# Design review: a minibinder against an actinomycete siderophore-interacting protein

The binder covered a surface with two parts: a helical stretch with exposed arginines, and neighbouring strands and loops bearing aromatic side chains and a lysine. That surface belonged to a siderophore-interacting protein from Actinomycetes, possibly a single domain of it.

Target sequence: TGEPGSWLLVGDETAIPAIRRFAALIPEGTPARIVIETVSAGREVEIDAPVPVEWLHRGEAPAGSALITFLDALTADDAVGTDPFVFIAAEQSIVKPGRALLTRWGVDSANAVVKGYWKRGEAEYHAPH

Starting binder, 63 residues: QNYDFGGFTRKELRKILEEMKKDLAPSYYEQMKDIIEHPEKYSKDQISYLIDMIEAFLQAQNI

In silico complex, binder last:
Amino acid sequence: TGEPGSWLLVGDETAIPAIRRFAALIPEGTPARIVIETVSAGREVEIDAPVPVEWLHRGEAPAGSALITFLDALTADDAVGTDPFVFIAAEQSIVKPGRALLTRWGVDSANAVVKGYWKRGEAEYHAPH
Amino acid sequence: QNYDFGGFTRKELRKILEEMKKDLAPSYYEQMKDIIEHPEKYSKDQISYLIDMIEAFLQAQNI
Repeated sequence: TGEPGSWLLVGDETAIPAIRRFAALIPEGTPARIVIETVSAGREVEIDAPVPVEWLHRGEAPAGSALITFLDALTADDAVGTDPFVFIAAEQSIVKPGRALLTRWGVDSANAVVKGYWKRGEAEYHAPH
Repeated sequence: QNYDFGGFTRKELRKILEEMKKDLAPSYYEQMKDIIEHPEKYSKDQISYLIDMIEAFLQAQNI
């Protein structure tokens, strides 16, 4: 189909540029949730969207951990609407919970993006503290 | 230069990352920049994630 019937945008600080762009595409009145994890409230940015951003603050917890808690709590009944576009991007540990959500909501991978950045045992991004 | 930058030149990546900068915490911006300038320090998966985010940024503008 051409335009999604609903939207779920989920990500950590690395995903904010893409989420801003996707959020600008959401028509007013379209079911949507935008959930962004930052270290703290001071890291929030203004995002122009038809729904408020649900900010999660992780503090000293590992990157992605607040998002995982959020995703794991979503049930099949929590789907935002019909024909969702699902965008999920954060630290690599998000991938399994993200894919599990796609299964719970019956979202075809063609209508979803689930990406994680890797922390290999030796080398990793120097994530903000 | 044998790194897979997803069909982007490093010059293109630098330009796009500068457009993304206003939304990125300085440390994330500096890490993404370091991947572009010193890809030998990073795994294929780390480079791929940078490319994925750049592609998502561009795709959202015009999908």

All structures were predicted, and every outcome was computed from those models rather than measured.

In the starting design, the binder's first helix and following loop lay against the target's Pro17 and Arg20. Its second helix met target Thr14, and its third ran from target Trp118 past Lys115 to Arg21 and Phe22. A script chose the replacements, all in the binder, and each trial was compared with the running best, initially the starting design.

## Trial 1: isoleucine in place of Ala60, methionine in place of Ile63

The variant ranked far lower, and no reliable complex was predicted. Ala60, in the third helix, had rested against the target's Arg21 and Phe22, while the terminal Ile63 had touched target Phe22 and Leu25. A branched side chain may have crowded position 60, though the methionine could also have contributed.

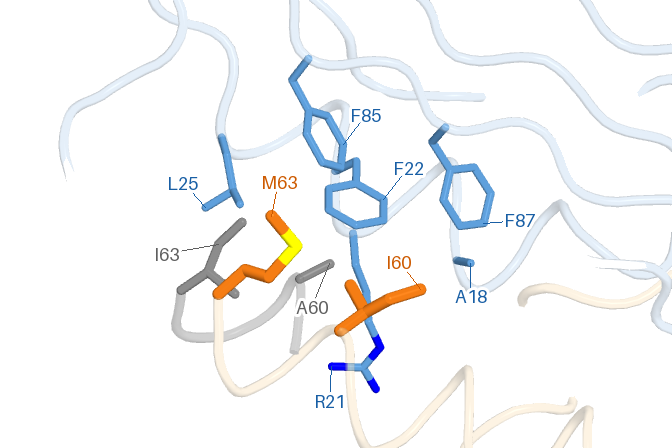
Isoleucine 60 and methionine 63 near target Arg21, Phe22 and Leu25, with old side chains gray, new ones orange and target residues blue. The close-ups each come from a single predicted structure, whose polar contacts are dashed; a bond that most other predictions lack is treated as absent in the text.

## Trial 2: phenylalanine in place of Tyr28, lysine in place of Tyr49, tyrosine in place of Phe57

These replacements were predicted to improve binding greatly, and all were carried forward. In the second helix, Phe28 kept the contact with target Thr14 and met Trp118 and Tyr125, neighbours suited to a nonpolar ring. In the third, Tyr49 had hydrogen-bonded to target Thr14; Lys49 bonded to Gln92 instead and laid its long chain along Gly116, Tyr117 and Trp118.

Tyr57 preserved the packing on target Pro17 and Arg21 and the backbone hydrogen bond to Arg21, while adding another hydrogen bond to that arginine. No single replacement could be credited with the gain.

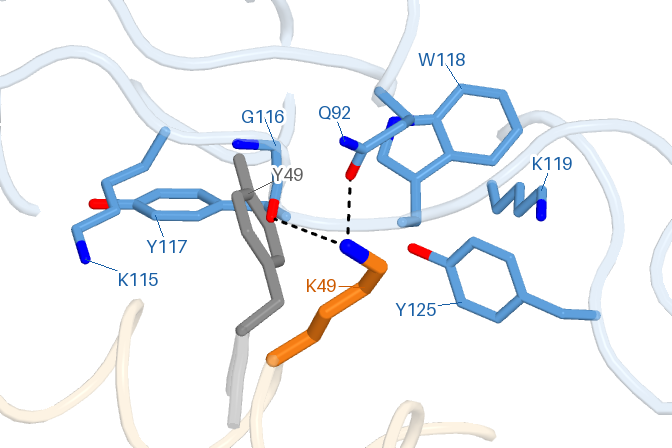
Lysine in place of Tyr49, beside target Gln92, Gly116, Tyr117 and Trp118.

## Trial 3: asparagine in place of Asp52, aspartate in place of Ala56

The design ranked higher and became the running best. Both positions lay in the third helix, and Asn52 leaned on target Lys115 as the aspartate had. Ala56 had touched only target Phe87, whereas Asp56 also formed a salt bridge with Lys115 and a hydrogen bond to Tyr117. A short carboxylate serving both partners was a plausible explanation, although it was not tested apart from Asn52.

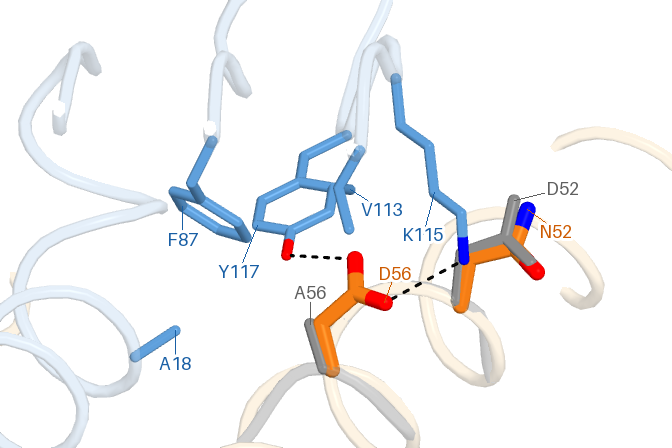
Asparagine 52 and aspartate 56 near target Phe87, Lys115 and Tyr117.

## Trial 4: aspartate in place of Leu24, glutamate in place of Asp56

Binding was predicted to be far worse, with no dependable pose. Leu24, in the loop after the first helix, had covered target Thr14 and Pro17, where a charge would probably be costly to bury. Glutamate kept the charge at 56, but its extra length may have spoiled the fit to target Lys115 and Tyr117.

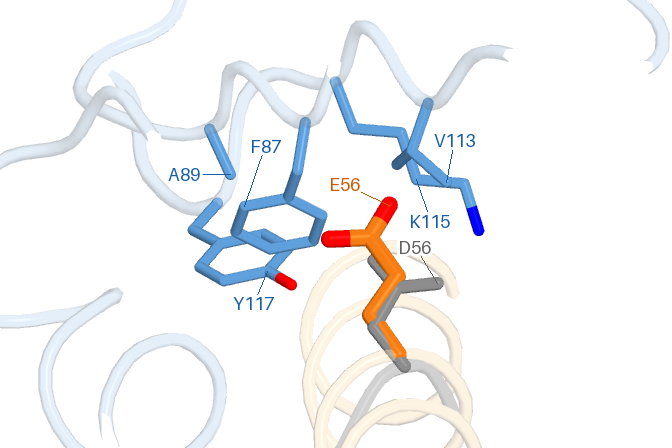
Glutamate in place of Asp56, overlaid on the earlier pose near target Lys115 and Tyr117.

## Trial 5: alanine in place of Pro26, aspartate in place of Met32, lysine in place of Tyr57

This combination ranked much lower and could not be placed on the target with confidence. In the second helix, Pro26 had only grazed target Arg43, but Met32 had packed against Thr14. Aspartate put a charge at that packing position, and lysine exchanged the ring at 57 for a positive charge near target Arg21. Either may have been unfavorable.

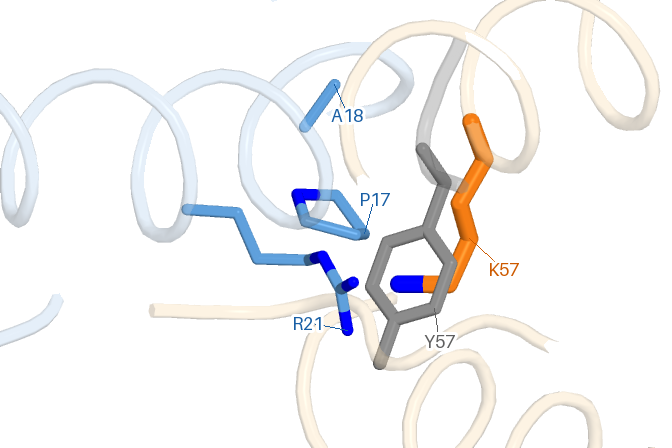
Lysine in place of Tyr57, superimposed on the earlier pose beside target Pro17 and Arg21.

## Trial 6: glutamate in place of Met20, isoleucine in place of Leu24

The pair was predicted to impair binding severely. Both new side chains still touched target Pro17, but Ile24 lacked leucine's contact with Thr14. Isoleucine branches closer to the backbone and may have filled the space less well, while Glu20, in the first helix, set a charge against a nonpolar ring.

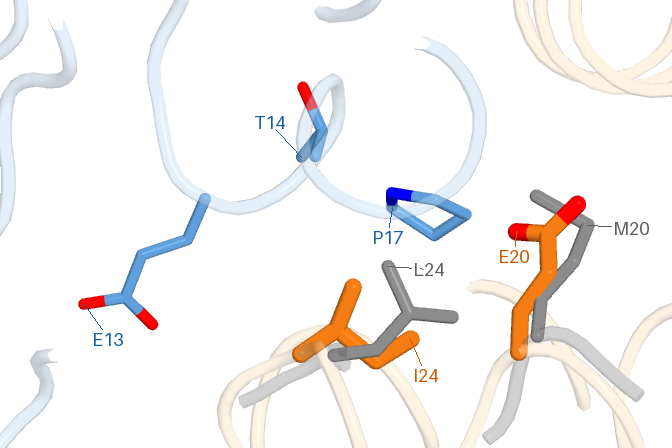
Glutamate 20 and isoleucine 24 near target Thr14 and Pro17.

## Trial 7: methionine in place of Phe28, glutamate in place of Tyr57

The ranking fell steeply, and the pose became uncertain. In the running best, Phe28 had packed against target Glu13, Thr14 and Trp118, and Tyr57 against Pro17 and Arg21. Flexible chains were probably poor substitutes for these flat rings, even though glutamate complemented the arginine's charge.

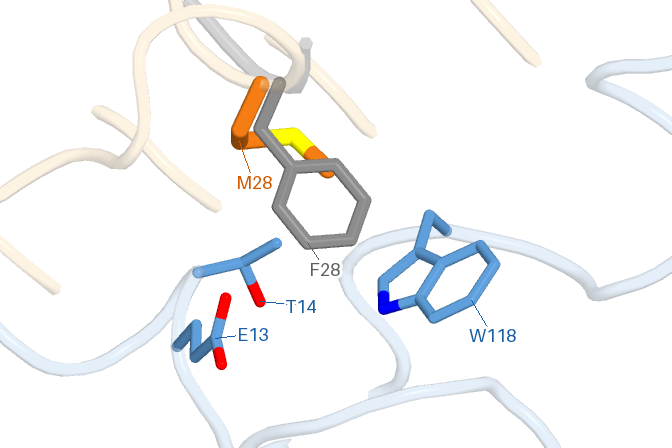
Methionine in place of Phe28, laid over the earlier pose by target Glu13, Thr14 and Trp118.

## Trial 8: tyrosine in place of Gln46, proline in place of Asp56

This variant was predicted to bind much worse. Tyr46, in the third helix, touched target Glu122 just as glutamine had. Pro56 kept the packing and added target Val113, but lost the salt bridge to Lys115 and the hydrogen bond to Tyr117. Binder Glu55 paired with Lys115 instead, without rescuing the design. Proline may also have strained the helix.

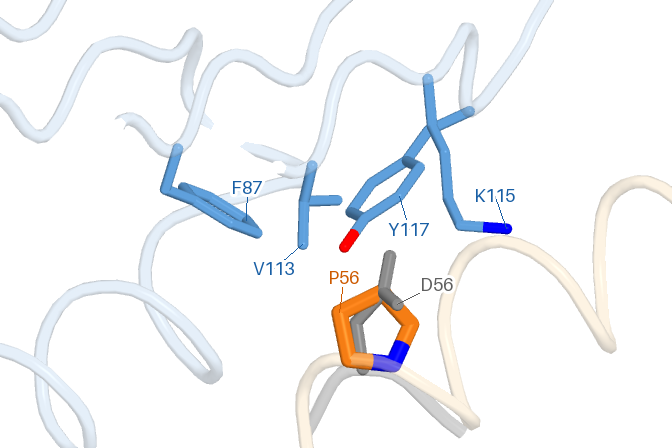
Proline in place of Asp56, among target Phe87, Val113, Lys115 and Tyr117.

## Trial 9: asparagine in place of Ala25, glutamate in place of Asp45

The ranking was essentially unchanged, and neither replacement was kept. The loop residue Ala25 had brushed target Glu13 and Arg43, and Asn25 formed a hydrogen bond to Glu13. In the third helix, Asp45 had sat near the like charge of target Glu122, while Glu45 had no lasting contact. Both changes looked helpful, and the contacts did not explain the lack of gain.

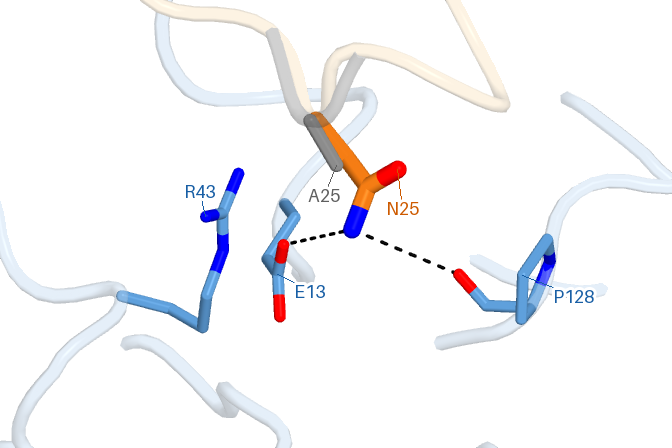
Asparagine in place of Ala25, near target Glu13 and Arg43.

## Trial 10: valine in place of Glu40, tryptophan in place of Tyr57, aspartate in place of Ala60

The design ranked far lower and yielded no trustworthy complex. The loop residue Glu40 had made no steady contact, so the other positions were likelier causes. Tryptophan may have been too bulky against target Pro17 and Arg21, and it lacked tyrosine's hydroxyl. Asp60 would have brought a charge next to target Phe22.

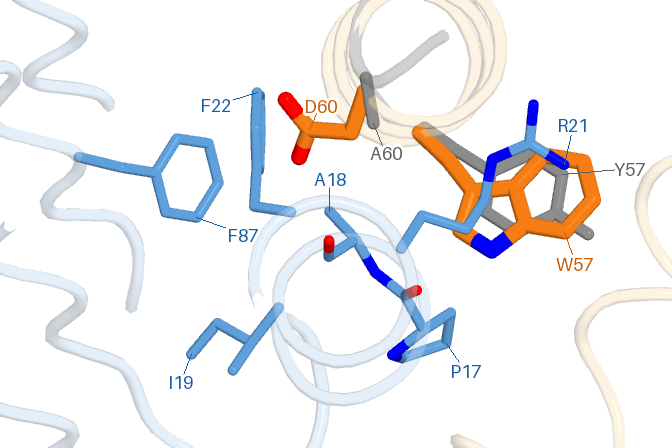
Tryptophan 57 and aspartate 60, overlaid on the earlier pose near target Pro17, Arg21 and Phe22.

## Trial 11: tyrosine in place of Met20, glutamate in place of Tyr57

Predicted binding was much worse, and the binder's placement was unresolved. Met20 had lain on target Pro17, where a rigid ring may not have fitted. As in trial 7, glutamate removed the ring that had met target Pro17 and Arg21. This suggested a need for aromatic packing at 57, though neither trial isolated it.

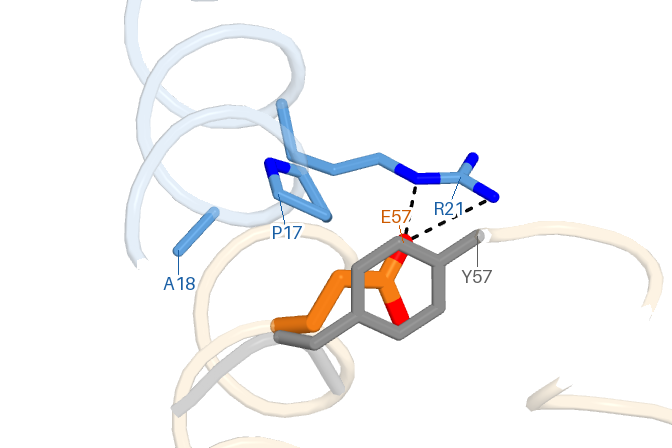
Glutamate in place of Tyr57, beside target Pro17, Ala18 and Arg21.

## Trial 12: glutamate in place of Asp23, serine in place of Asp56, valine in place of Ala60

These replacements ranked far below the running best. The pose shifted, and Glu23, in the first helix, formed salt bridges with both target Arg20 and Arg21 but gave up aspartate's packing on Ile16 and Pro17. Ser56 kept the hydrogen bond to target Tyr117 and lost the Lys115 salt bridge, while Val60 additionally touched Ala18.

Binder Leu24 lost target Thr14, and binder Phe28 lost Trp118. The new polar contacts apparently could not compensate for these losses.

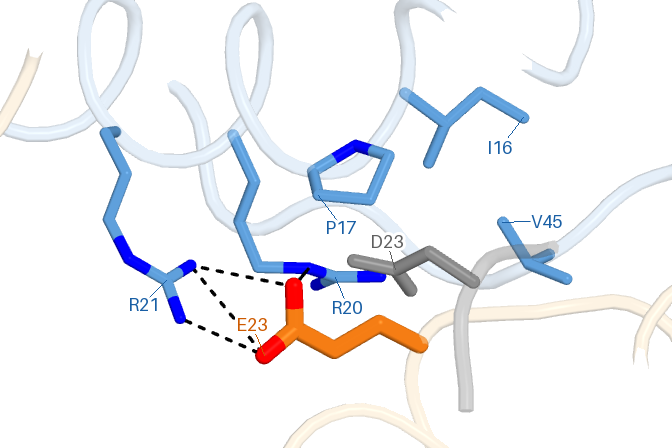
Glutamate in place of Asp23, near target Pro17, Arg20 and Arg21.

## Trial 13: phenylalanine in place of Met32, isoleucine in place of Leu58

The pair was predicted to improve binding, and both joined the running best. Phe32 packed on target Thr14 as methionine had, and Ile58, in the third helix, remained only marginally in touch with Arg21. Binder Lys49 gained packing against target Gln92. A firmer ring at 32 may have steadied the interface, but the contacts changed too little to settle the cause.

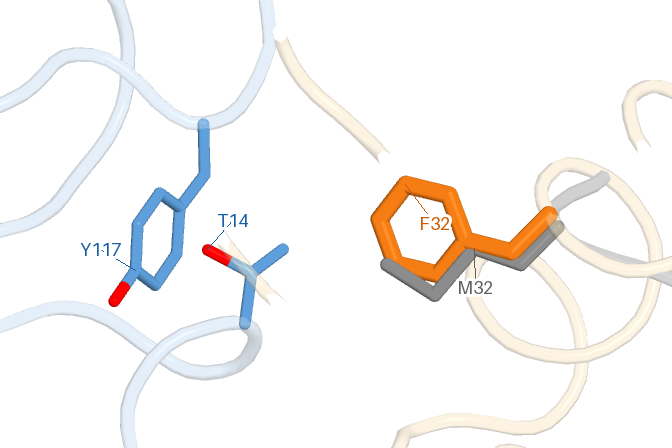
Phenylalanine in place of Met32, with target Thr14 and Tyr117.

## Trial 14: threonine in place of Asp56, leucine in place of Ala60

The variant ranked much lower, with no convincing bound arrangement. Threonine could not supply the charge that had paired with target Lys115. Leucine, like isoleucine and valine before it, may have needed more room than target Arg21 and Phe22 allowed.

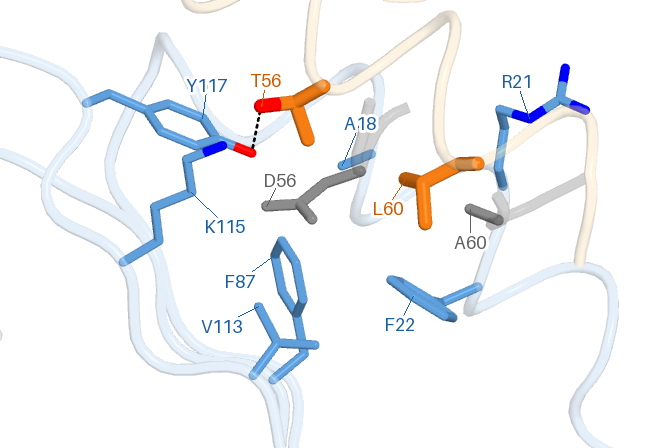
Threonine 56 and leucine 60 near target Arg21, Phe22, Lys115 and Tyr117.

## Trial 15: glutamate in place of Met20, arginine in place of Asp23

This design was predicted to bind far worse. Arg23 turned a salt bridge with target Arg20 into a meeting of like charges and lost the packing on Ile16 and Pro17. Glu20 stayed on target Pro17 and formed its own bridge to Arg20, but relocating the acid was evidently not enough in this pairing.

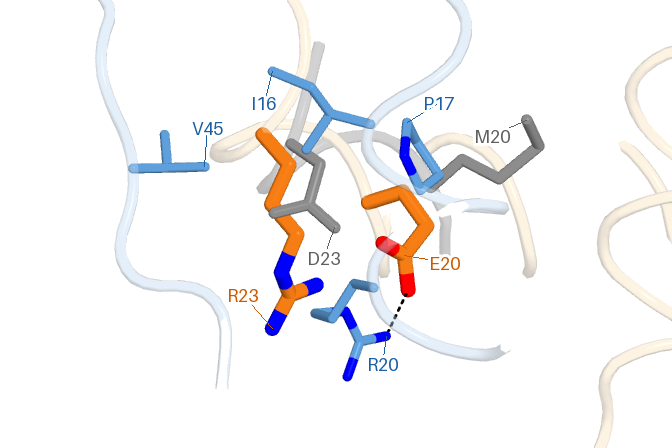
Glutamate 20 and arginine 23 near target Ile16, Pro17 and Arg20.

## Trial 16: alanine in place of Phe28, asparagine in place of Phe32

The replacements were predicted to impair binding greatly. Both rings had covered target Thr14, with Phe28 also reaching Glu13 and Trp118. Neither smaller side chain held a steady contact, and the binder shifted, suggesting that bulk in the second helix had helped to position it.

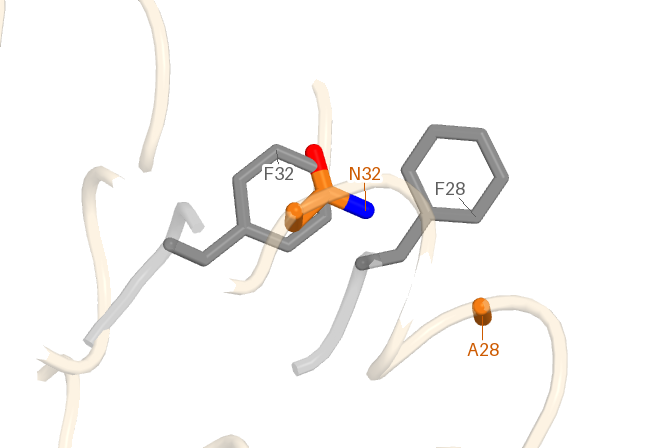
Alanine 28 and asparagine 32, with the old binder laid onto the new pose and no target residue close enough to draw.

## Trial 17: alanine in place of Leu24, glutamate in place of Ala60

The ranking dropped sharply, and no reliable pose emerged. Alanine was probably too short to cover target Thr14 and Pro17 as leucine had. Glutamate added both length and charge beside target Phe22, which the nearby Arg21 may not have offset.

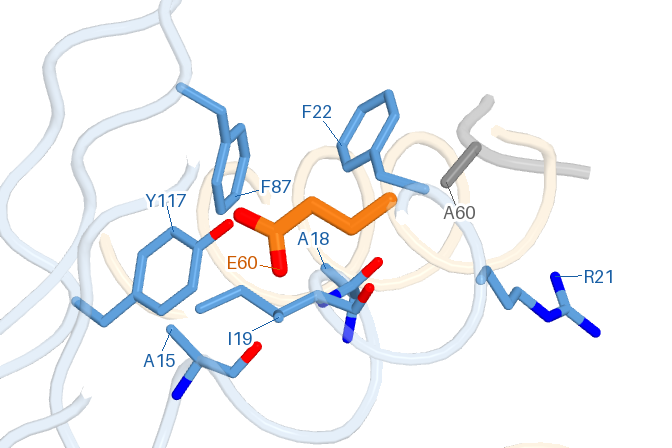
Glutamate in place of Ala60, superimposed on the earlier pose near target Arg21 and Phe22.

## Trial 18: alanine in place of Asp56, aspartate in place of Ala60, phenylalanine in place of Asn62

The combination ranked far lower and left the complex poorly defined. Ala56 could not bond to target Lys115 or Tyr117, but earlier designs had held their pose with it. That pointed more toward Asp60 beside target Phe22, although Phe62, at a loop position previously without steady contact, could not be excluded.

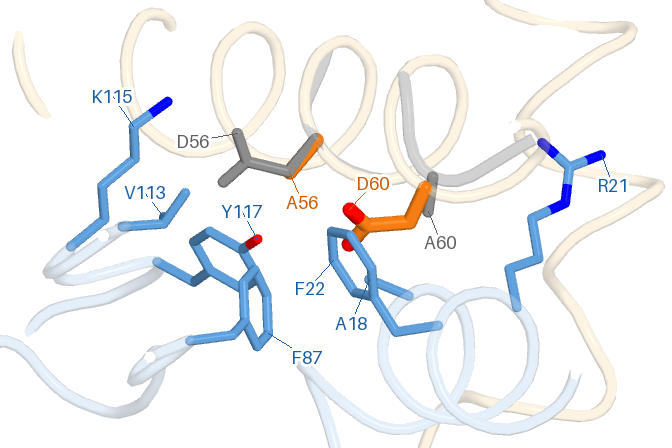
Alanine 56 and aspartate 60, laid over the earlier pose near target Phe22, Lys115 and Tyr117.

## Trial 19: glutamine in place of Asp23, methionine in place of Gln61

Binding was predicted to be worse. Gln23 hydrogen-bonded to target Arg20 but lost the salt bridge and the contact with Ile16. In the terminal loop, Met61 still packed on target Arg21 without glutamine's hydrogen bond. Weaker polar pairing with these arginines probably accounted for the decline.

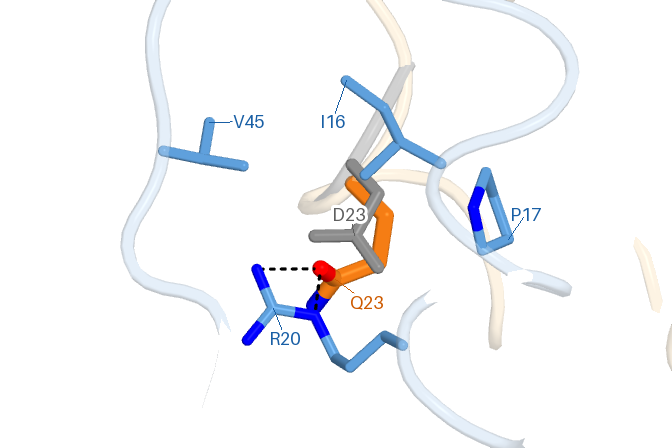
Glutamine in place of Asp23, near target Ile16, Pro17 and Arg20.

## The resulting design and what the target wanted

The overall best was the design from trial 13, which also carried the replacements from trials 2 and 3. It ranked far higher than the start and had a confidently predicted interface.

Final sequence: QNYDFGGFTRKELRKILEEMKKDLAPSFYEQFKDIIEHPEKYSKDQISKLINMIEDYIQAQNI

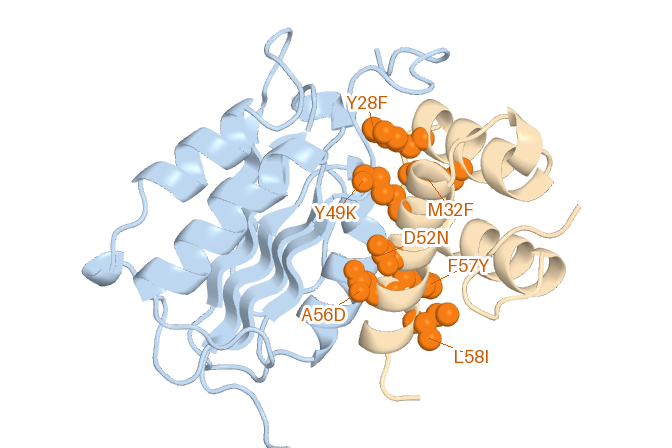
The final complex, with the target pale blue, the binder pale orange and side chains differing from the start as orange spheres.

Because replacements always came in groups, the preferences at individual positions remained inferences. The predictions favored nonpolar cover for the target's Thr14 and Pro17, supplied by binder Met20, Leu24, Phe28 and Phe32, with Phe28 also reaching target Trp118. They favored short acids at binder position 23, facing target Arg20, and at 56, facing target Lys115 and Tyr117.

Elsewhere on the binder, the preferred set was a long lysine at 49 reaching target Gln92, tyrosine at 57 across Pro17 and Arg21, a small alanine at 60 against Phe22, and a hydrogen-bonding glutamine at 61 beside Arg21.

The predictions argued against charged or smaller side chains in the nonpolar cluster, anything larger than alanine at 60, and losing or lengthening the two acids. An added salt bridge was no reason to give up close packing.